The target is a polymer-forming cytoskeletal protein from candidate division MSBL1, possibly a single domain of it.

Target sequence (residues cited without a prefix): MGSEENKTVEYSGDVSGDYSGDFEVTVDFEKGRVEGTFRGGGFGIDVTGSVSDKGIKAEGSVMGQTVKISGKVSEDRSSIEGKWEVPRFGSGEWKGTKSQ

Starting antibody Fv (heavy chain H: and light chain L:, each numbered sequentially): VH: EVQLVESGAEVKKPGASVKVSCKASGYSLKNNLLHWVRQAPGQRLEWMGWILPRADLTKYSQKFQDRVTITRDTSASTAYMELSSLRSEDTAIYYCARLKQPKRRRGRRRYSNYLDYWGQGTLVTVSS VL: QSALTQPASVSGSPGQSITISCTGTSSDKGIDDGVSWFQQHPGKAPKLMLYDVSKRPSGVSSRFSGSKSGNTASLTISGLQAEDEADYYCSSQLKDPVLVFGGGTKLTVL

Backbone model:
Amino acid sequence: MGSEENKTVEYSGDVSGDYSGDFEVTVDFEKGRVEGTFRGGGFGIDVTGSVSDKGIKAEGSVMGQTVKISGKVSEDRSSIEGKWEVPRFGSGEWKGTKSQ
Amino acid sequence: EVQLVESGAEVKKPGASVKVSCKASGYSLKNNLLHWVRQAPGQRLEWMGWILPRADLTKYSQKFQDRVTITRDTSASTAYMELSSLRSEDTAIYYCARLKQPKRRRGRRRYSNYLDYWGQGTLVTVSS
Amino acid sequence: QSALTQPASVSGSPGQSITISCTGTSSDKGIDDGVSWFQQHPGKAPKLMLYDVSKRPSGVSSRFSGSKSGNTASLTISGLQAEDEADYYCSSQLKDPVLVFGGGTKLTVL
């Protein structure tokens, strides 16, 4: 059983790839919801989405373009990682750990 | 080491155009937003616009949008600002400035004004 | 477009502390956690001294500090030195990284 086994867990970490930055997200494993903020390239973008056994999917918007976030949570829920994509703007990766 | 080196001073007549270059080194121009800011003699700093070079996406100040064009050549690591229909009040020093990705911030602030490196400035003089 | 208001000038003697204010208008909501300060010597490009109200970039002296109270941000320079004589600009950002600058403050060191 993990330290925050079936409730809300906060994660933070780094954004990399075509732009560098950071993120913070809150994952509600009971409701299957994700919300948070990704920052990079001079922008900060609020995202919302879902988590399931297939992983994380979230979306946001920047300058009229859809920001797509996908990823997975480690088995013990201690870390998360994935990919981000914004058409025309670029793409990359993100990864982080529990914020406590 | 990050550097932004701008083209040399220009003297123009009213009605002409000017194109100022800004050559980046020590970082990837392609992946970093670049602002253009001017300063007339004795006046405040004035934002003109920015470019996000990877996307070739620009945003211009309402004041300048009809006369300014910001472009880039990523293979030359160079951005350009062109101002047309010049007038005497366009006499100013024109700067390019890099937007730095800030370190992790507490809270929900989404926008940044961390212009950590500036070009040396290009004096454009408009006189008859 | 929003504006940021600074005093036109301030002065102090070597070793003293001075404070330069930067006040946003109600329409811009602009004095929040995103205020930056720039130093500009004559004939030189601006240099970033503070960002996020109070954070110093690497290489900036701890004599430069910043704070915010309500709709006013402040730059404080302690232990004034002759080389601090310069123009100082505050800046805030609107959405879609649109920049707004204050009118500038000339600091004279006597």
């Amino acid at each position: 059983m993990g330290s925050e086994e079936n409730k809300t867990v906060e994660y933070s970490g780094d954004v990399s790839g075509d732009y560098s930055g950071d993120f913070e997200v809150t994952v509600d494993f009971e409701k299957g919801r994700v919300e948070g903020t990704f920052r990079g390239g001079g922008f900060g973008i609020d995202v919302t989405g879902s988590v399931s056994d297939k992983g994380i999917k979230a979306e946001g918007s920047v300058m009229g373009q859809t920001v797509k976030i996908s990823g997975k949570v480690s088995e013990d829920r201690s870390s998360i990682e994935g990919k981000w994509e914004v058409p025309r703007f670029g793409s990359g990766e993100w990864k982080g750990t529990k914020s406590q | 080491e990050v550097q932004l080196v701008e083209s040399g001073a220009e003297v123009k007549k009213p009605g002409a155009s000017v194109k100022v270059s800004c050559k980046a080194s020590g970082y990837s121009l392609k992946n970093n937003l670049l602002h253009w800011v001017r300063q007339a003699p004795g006046q405040r700093l004035e934002w003109m616009g920015w470019i996000l070079p990877r996307a070739d996406l620009t945003k211009y100040s309402q004041k300048f949008q009809d006369r300014v064009t910001i472009t880039r050549d990523t293979s030359a690591s160079t951005a350009y600002m062109e101002l047309s229909s010049l007038r005497s009040e366009d006499t100013a020093i024109y700067y390019c400035a890099r937007l730095k990705q800030p370190k992790r911030r507490r809270g929900r602030r989404r926008y940044s004004n961390y212009l950590d490196y500036w070009g040396q400035g290009t004096l454009v003089t408009v006189s008859s | 477009q929003s504006a940021l208001t600074q005093p036109a000038s301030v002065s102090g003697s070597p070793g003293q502390s001075i404070t330069i204010s930067c006040t946003g208008t109600s329409s811009d909501k602009g004095i929040d956690d995103g205020v930056s300060w720039f130093q500009q010597h004559p004939g030189k490009a601006p240099k970033l001294m503070l960002y996020d109200v109070s954070k110093r970039p690497s290489g900036v002296s701890s004599r430069f500090s910043g704070s915010k109270s309500g709709n006013t941000a402040s730059l404080t320079i302690s232990g004034l030195q002759a080389e601090d004589e310069a123009d100082y600009y505050c800046s805030s950002q609107l959405k879609d990284p649109v920049l707004v600058f204050g009118g500038g403050t000339k600091l004279t060191v006597l």

All structures and binding changes here come from a computational model's assessment of each variant's interface, and none has been measured.

Round 1 mutates H:leucine 33 to serine and H:glutamine 101 to threonine. H:Leu33 in CDR-H1 lies against Phe43, while H:Gln101 in CDR-H3 contacts Ser20 and Gly21 and hydrogen-bonds to the Gly41 backbone. Computed binding goes down sharply. The variant cannot be placed reliably, perhaps because the shorter side chains no longer reach these partners.

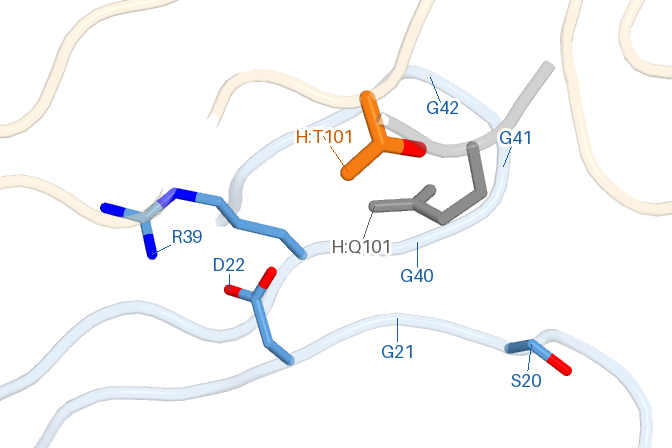
H:glutamine 101 to threonine near Ser20, Gly21 and Gly41, with the old side chain gray, the new one orange and target residues blue. Throughout, dashed lines are the polar contacts of just the one model drawn; only those that persist from model to model count as bonds in the text.

Round 2 combines H:leucine 52 to methionine, H:arginine 54 to serine and H:leucine 99 to lysine. In CDR-H2, H:Leu52 touches Tyr19 and Phe89, and H:Arg54 forms a salt bridge with Asp18. H:Leu99 in CDR-H3 rests on Gly42. The result is a large predicted loss. No dependable pose emerges, and the missing salt bridge and newly charged position 99 are both plausible causes.

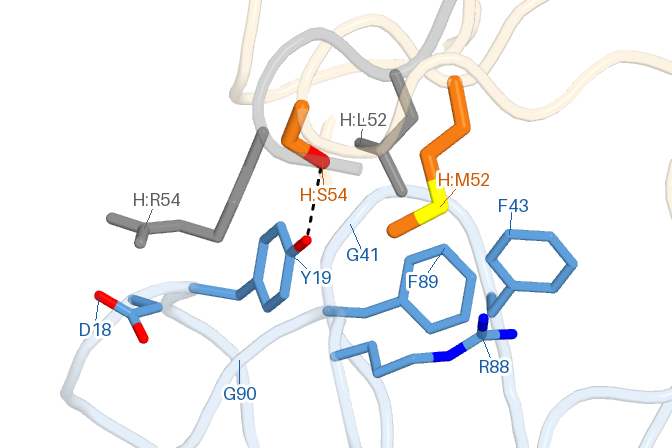
H:arginine 54 to serine and H:leucine 52 to methionine near Asp18, Tyr19 and Phe89.

Round 3 changes CDR-H3 with H:leucine 99 to serine, H:glycine 107 to leucine and H:arginine 110 to leucine. H:Leu99 covers Gly42, H:Gly107 grazes Glu24 and Arg39, and H:Arg110 makes a backbone hydrogen bond with Gly44 and a salt bridge with Asp46. The set is predicted to destabilize the complex severely. The binding mode becomes uncertain, possibly through lost packing, charge pairing or loop flexibility.

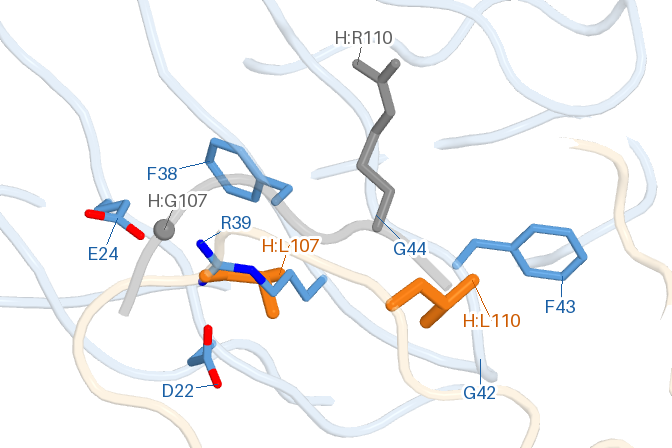
H:arginine 110 to leucine and H:glycine 107 to leucine, superposed on the template's pose near Glu24, Arg39 and Gly44.

Round 4 mutates L:proline 97 to arginine, replacing a CDR-L3 residue that sits against Phe43. This is predicted to be highly deleterious. The model finds no convincing arrangement, suggesting that a long, charged side chain fits poorly here.

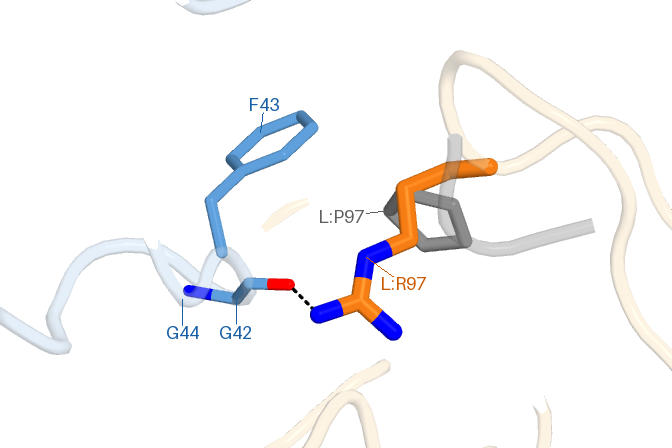
L:proline 97 to arginine beside Gly42, Phe43 and Gly44.

Round 5 mutates H:leucine 57 to valine in CDR-H2, where the leucine touches Met63 and Phe89. Computed binding goes up, and the variant becomes the template. Valine keeps Phe89 and releases Met63, so a shorter hydrophobic group may seat the loop more comfortably.

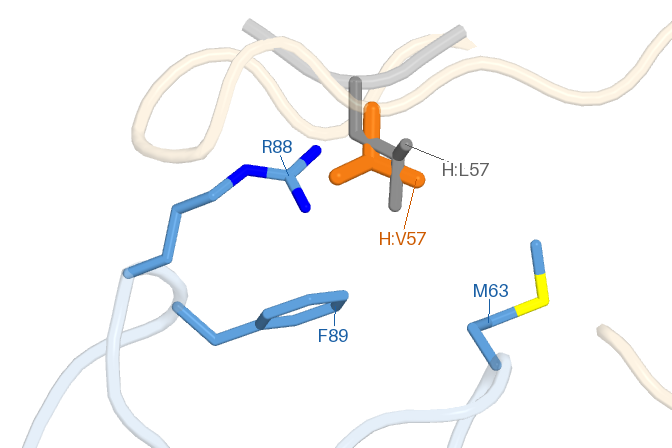
H:leucine 57 to valine near Met63, Arg88 and Phe89.

Round 6 pairs H:leucine 99 to glutamine with H:proline 102 to asparagine. The leucine lies on Gly42, and the proline brushes Asp22. The pair is predicted to be very damaging. H:Gln99 only skims Gly41 and Gly42, H:Asn102 finds no lasting partner, and the pose shifts. H:Arg110 gains a salt bridge with Glu24, but H:Arg54 loses a hydrogen bond to the Asp18 backbone and L:Asp96 leaves Met63. Weaker packing or a looser CDR-H3 could be responsible.

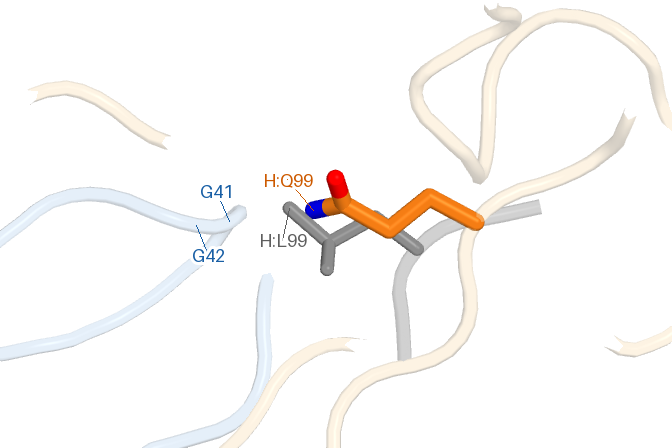
H:leucine 99 to glutamine near Gly41 and Gly42.

Round 7 introduces H:aspartate 56 to tyrosine and H:threonine 58 to phenylalanine in CDR-H2. H:Asp56 has no consistent target contact, and H:Thr58 just reaches Met63. A large predicted loss follows. The pose is unresolved, and the contacts offer little explanation, though the aromatic rings might distort the loop.

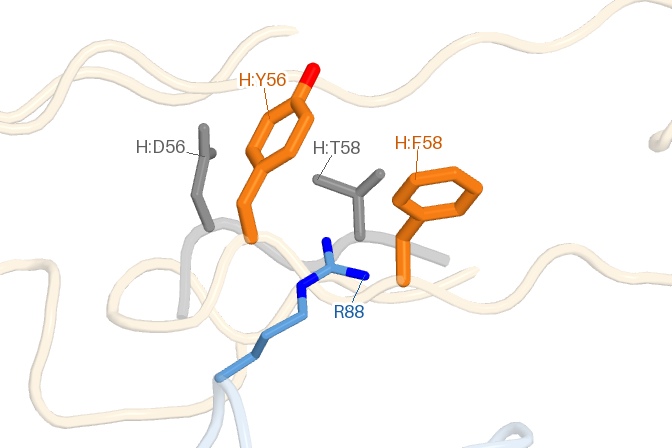
H:threonine 58 to phenylalanine and H:aspartate 56 to tyrosine, with Arg88.

Round 8 combines H:serine 28 to asparagine with H:arginine 105 to serine. H:Ser28 in CDR-H1 does not engage the target, while H:Arg105 in CDR-H3 lightly touches Asp22, Glu24 and Arg39. The pair is predicted to be beneficial, and both mutations enter the template. Neither new residue holds a contact. Removing a positive charge near Arg39 may help, but the gain cannot be assigned to either mutation.

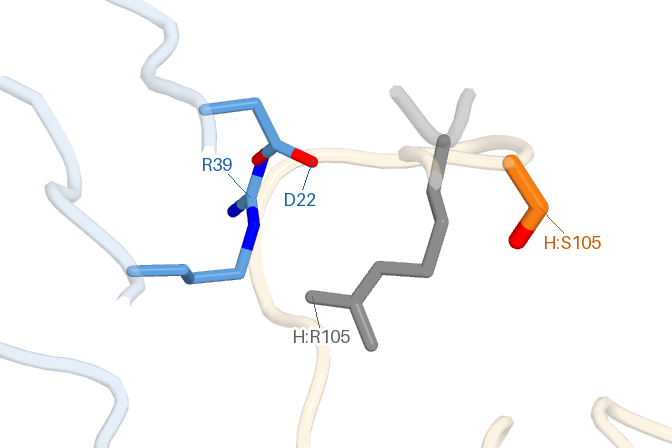
H:arginine 105 to serine near Asp22 and Arg39.

Round 9 mutates H:alanine 55 to proline, at a CDR-H2 position resting on Phe89. Computed binding drops steeply. Proline touches Arg88 as well as Phe89, and backbone hydrogen bonds appear from H:Arg54 to Tyr19 and from H:Ser105 to Asp22. These additions do not explain the loss, which may reflect proline's constraint on the backbone.

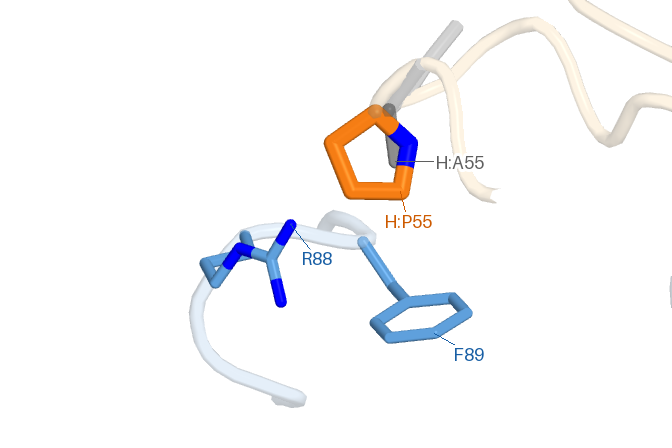
H:alanine 55 to proline beside Arg88 and Phe89.

Round 10 joins H:threonine 58 to proline with L:aspartate 96 to asparagine. H:Thr58 grazes Met63, and L:Asp96 in CDR-L3 presses against it. The combination is predicted to be strongly deleterious. H:Pro58 keeps its marginal contact, whereas L:Asn96 trades Met63 for faint contacts with Gly42, Phe43 and Gly44. That exchange or a strained CDR-H2 could outweigh a new hydrogen bond from H:Gln101 to the Ser20 backbone.

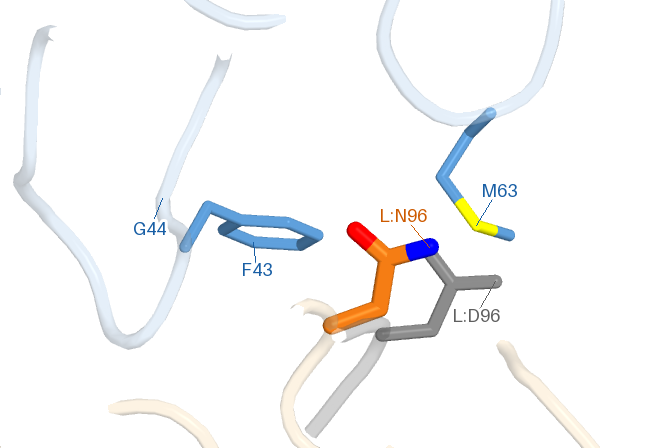
L:aspartate 96 to asparagine near Phe43, Gly44 and Met63.

Round 11 makes H:arginine 54 to leucine, H:proline 102 to tyrosine and H:tyrosine 111 to aspartate. H:Arg54 lies along Asp18 and Tyr19, binding the charge and backbone of Asp18. In CDR-H3, H:Pro102 brushes Asp22 and H:Tyr111 covers Gly44. The predicted loss is large. H:Leu54 retains the packing without the polar bonds, H:Tyr102 skims Ser20 and Gly21, and H:Asp111 moves to Gly21. Losing the charge pair probably contributes, although it is not tested alone.

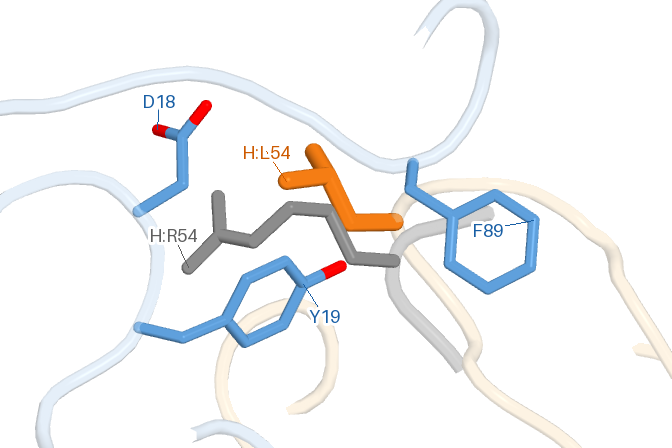
H:arginine 54 to leucine near Asp18, Tyr19 and Phe89.

Round 12 pairs H:leucine 52 to tryptophan with H:arginine 109 to tyrosine. H:Leu52 nestles among Tyr19, Phe43 and Phe89, while H:Arg109 in CDR-H3 scarcely meets Arg39. The mutations are predicted to destabilize the complex greatly. No trustworthy pose results, perhaps because tryptophan overfills the aromatic cluster.

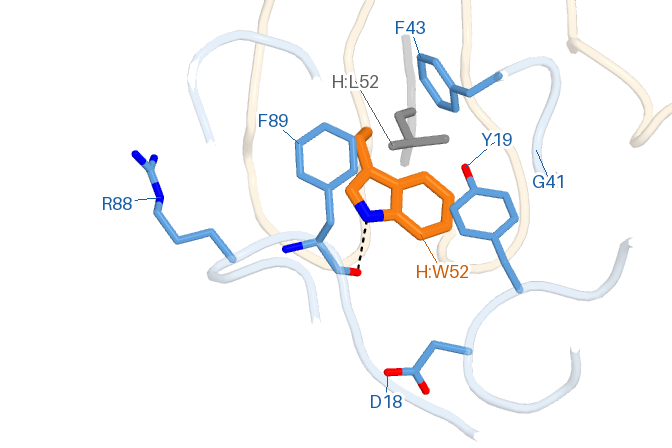
H:leucine 52 to tryptophan among Tyr19, Phe43 and Phe89.

Round 13 combines H:asparagine 31 to glycine, H:lysine 100 to methionine and L:proline 97 to asparagine. H:Asn31 in CDR-H1 grazes Tyr19, H:Lys100 in CDR-H3 has no regular partner, and L:Pro97 lies on Gly42 and Phe43. The set is predicted to be advantageous and is carried into the template. L:Asn97 hydrogen-bonds to the Gly42 backbone, H:Gln101 gains bonds to the Gly40 and Gly41 backbones, and H:Lys59 meets Met63. H:Gly31 skims Tyr19 and Gly41, and H:Met100 stays unengaged. Glycines leave their backbone accessible to amide side chains, which may explain the joint gain.

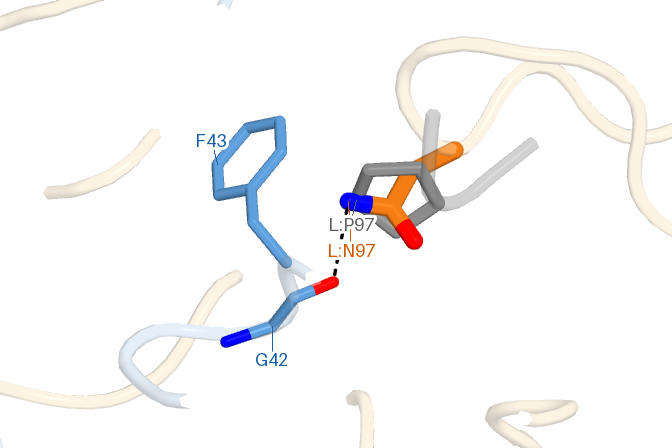
L:proline 97 to asparagine beside Gly42 and Phe43.

Round 14 mutates L:asparagine 97 to tyrosine, replacing the residue bonded to the Gly42 backbone. Computed binding goes down substantially. Tyrosine instead contacts Phe43 and Met63. H:Leu52 and H:Leu99 gain packing, but H:Trp50 loses Phe43, H:Lys59 loses Met63 and H:Gln101 loses its Gly40 bond. Like arginine, tyrosine seems too bulky here.

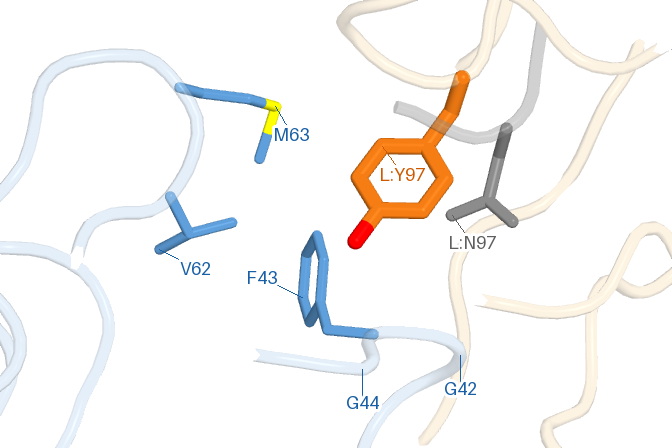
L:asparagine 97 to tyrosine near Gly42, Phe43 and Met63.

Round 15 mutates H:arginine 109 to glutamine, at a position with no persistent contact in this template. The outcome is a predicted loss. Backbone hydrogen bonds form from H:Gln109 to Arg39 and from H:Arg110 to Gly44, but H:Gln101 loses its Gly40 and Gly41 bonds and its packing on Gly42. The effect is probably indirect, through rearrangement of CDR-H3.

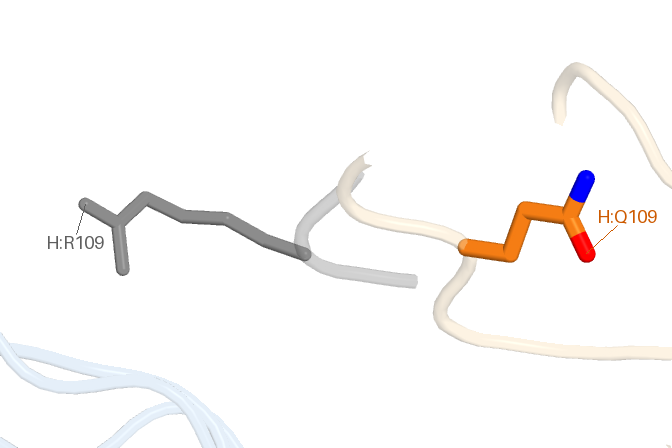
H:arginine 109 to glutamine, with the template superposed on the new pose and no target residue close enough to draw.

Round 16 pairs H:alanine 55 to proline with H:valine 57 to leucine. Both original residues touch Phe89, and H:Val57 also reaches Arg88. The pair is predicted to be highly damaging. H:Pro55 keeps Phe89, H:Leu57 turns to Met63, and H:Arg54 exchanges its Asp18 backbone bond for one with Tyr19. Rounds 5 and 9 suggest that both mutations contribute.

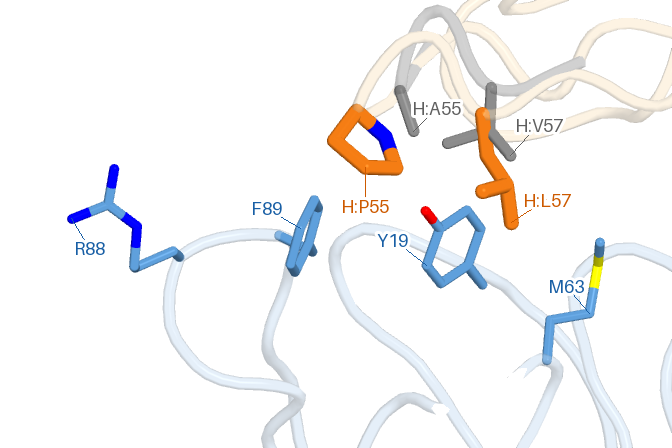
H:valine 57 to leucine and H:alanine 55 to proline near Met63, Arg88 and Phe89.

Round 17 mutates H:glutamine 101 to tyrosine. The glutamine lies against Arg39, Gly40 and Gly42 and hydrogen-bonds to the backbone from Gly40 through Phe43. A large predicted loss results. Tyrosine still touches Arg39 and Gly42 but makes none of those bonds, and H:Pro102 loses its backbone bond to Arg39. Packing apparently cannot replace the amide's hydrogen bonding.

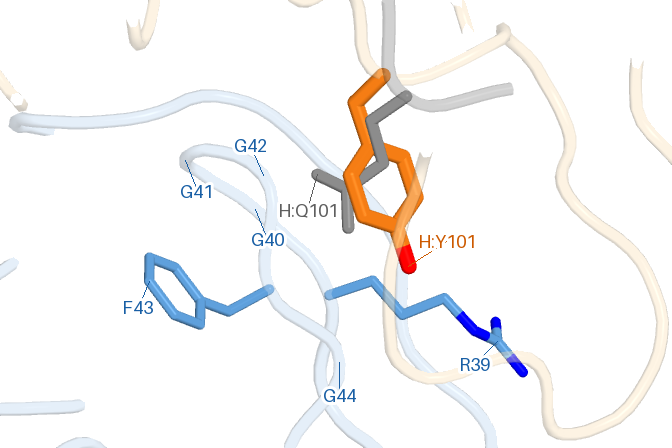
H:glutamine 101 to tyrosine along the segment from Arg39 to Gly44.

The best design is the round 13 template, which carries H:Asn28, H:Gly31, H:Val57, H:Met100, H:Ser105 and L:Asn97. It shows a large predicted gain over the start and a confidently modelled interface.

Final sequence: VH: EVQLVESGAEVKKPGASVKVSCKASGYNLKGNLLHWVRQAPGQRLEWMGWILPRADVTKYSQKFQDRVTITRDTSASTAYMELSSLRSEDTAIYYCARLMQPKRSRGRRRYSNYLDYWGQGTLVTVSS VL: QSALTQPASVSGSPGQSITISCTGTSSDKGIDDGVSWFQQHPGKAPKLMLYDVSKRPSGVSSRFSGSKSGNTASLTISGLQAEDEADYYCSSQLKDNVLVFGGGTKLTVL

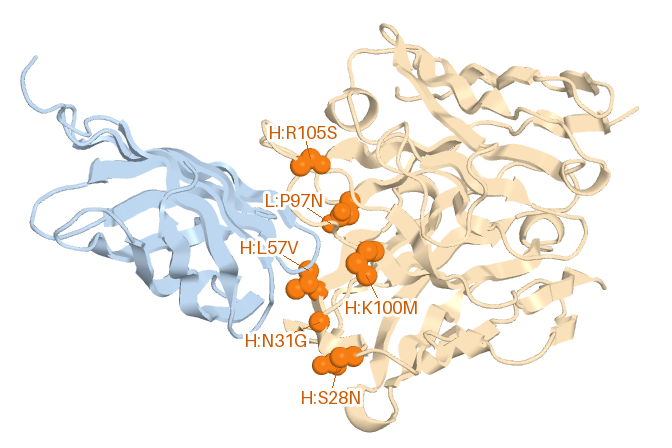
The final complex, with the target pale blue, the binder pale orange and side chains differing from the start as orange spheres.

The predictions favor amide side chains against the backbone from Gly40 to Phe43, supplied by H:Gln101 and L:Asn97 and joined at Gly42 by H:Asn113. Around Tyr19 and Phe89 they favor compact hydrophobic residues: H:Leu52, H:Ala55 and H:Val57. H:Trp50 covers Phe43 and Met63, with H:Lys59 and L:Asp96 also meeting Met63. Arginines appear to suit the acidic residues, with H:Arg54 at the Asp18 backbone and H:Arg104 paired with Glu24, although the latter is never varied.

The predictions disfavor arginine or tyrosine at L:97, tyrosine at H:101, proline at H:55, leucine at H:57 and glutamine at H:109. Replacing H:Leu52, H:Arg54 or H:Leu99 also looks risky, though each changes only alongside other mutations. Added contacts often accompany predicted losses, so preserving the loop shapes and backbone hydrogen bonds appears to matter more than enlarging the interface.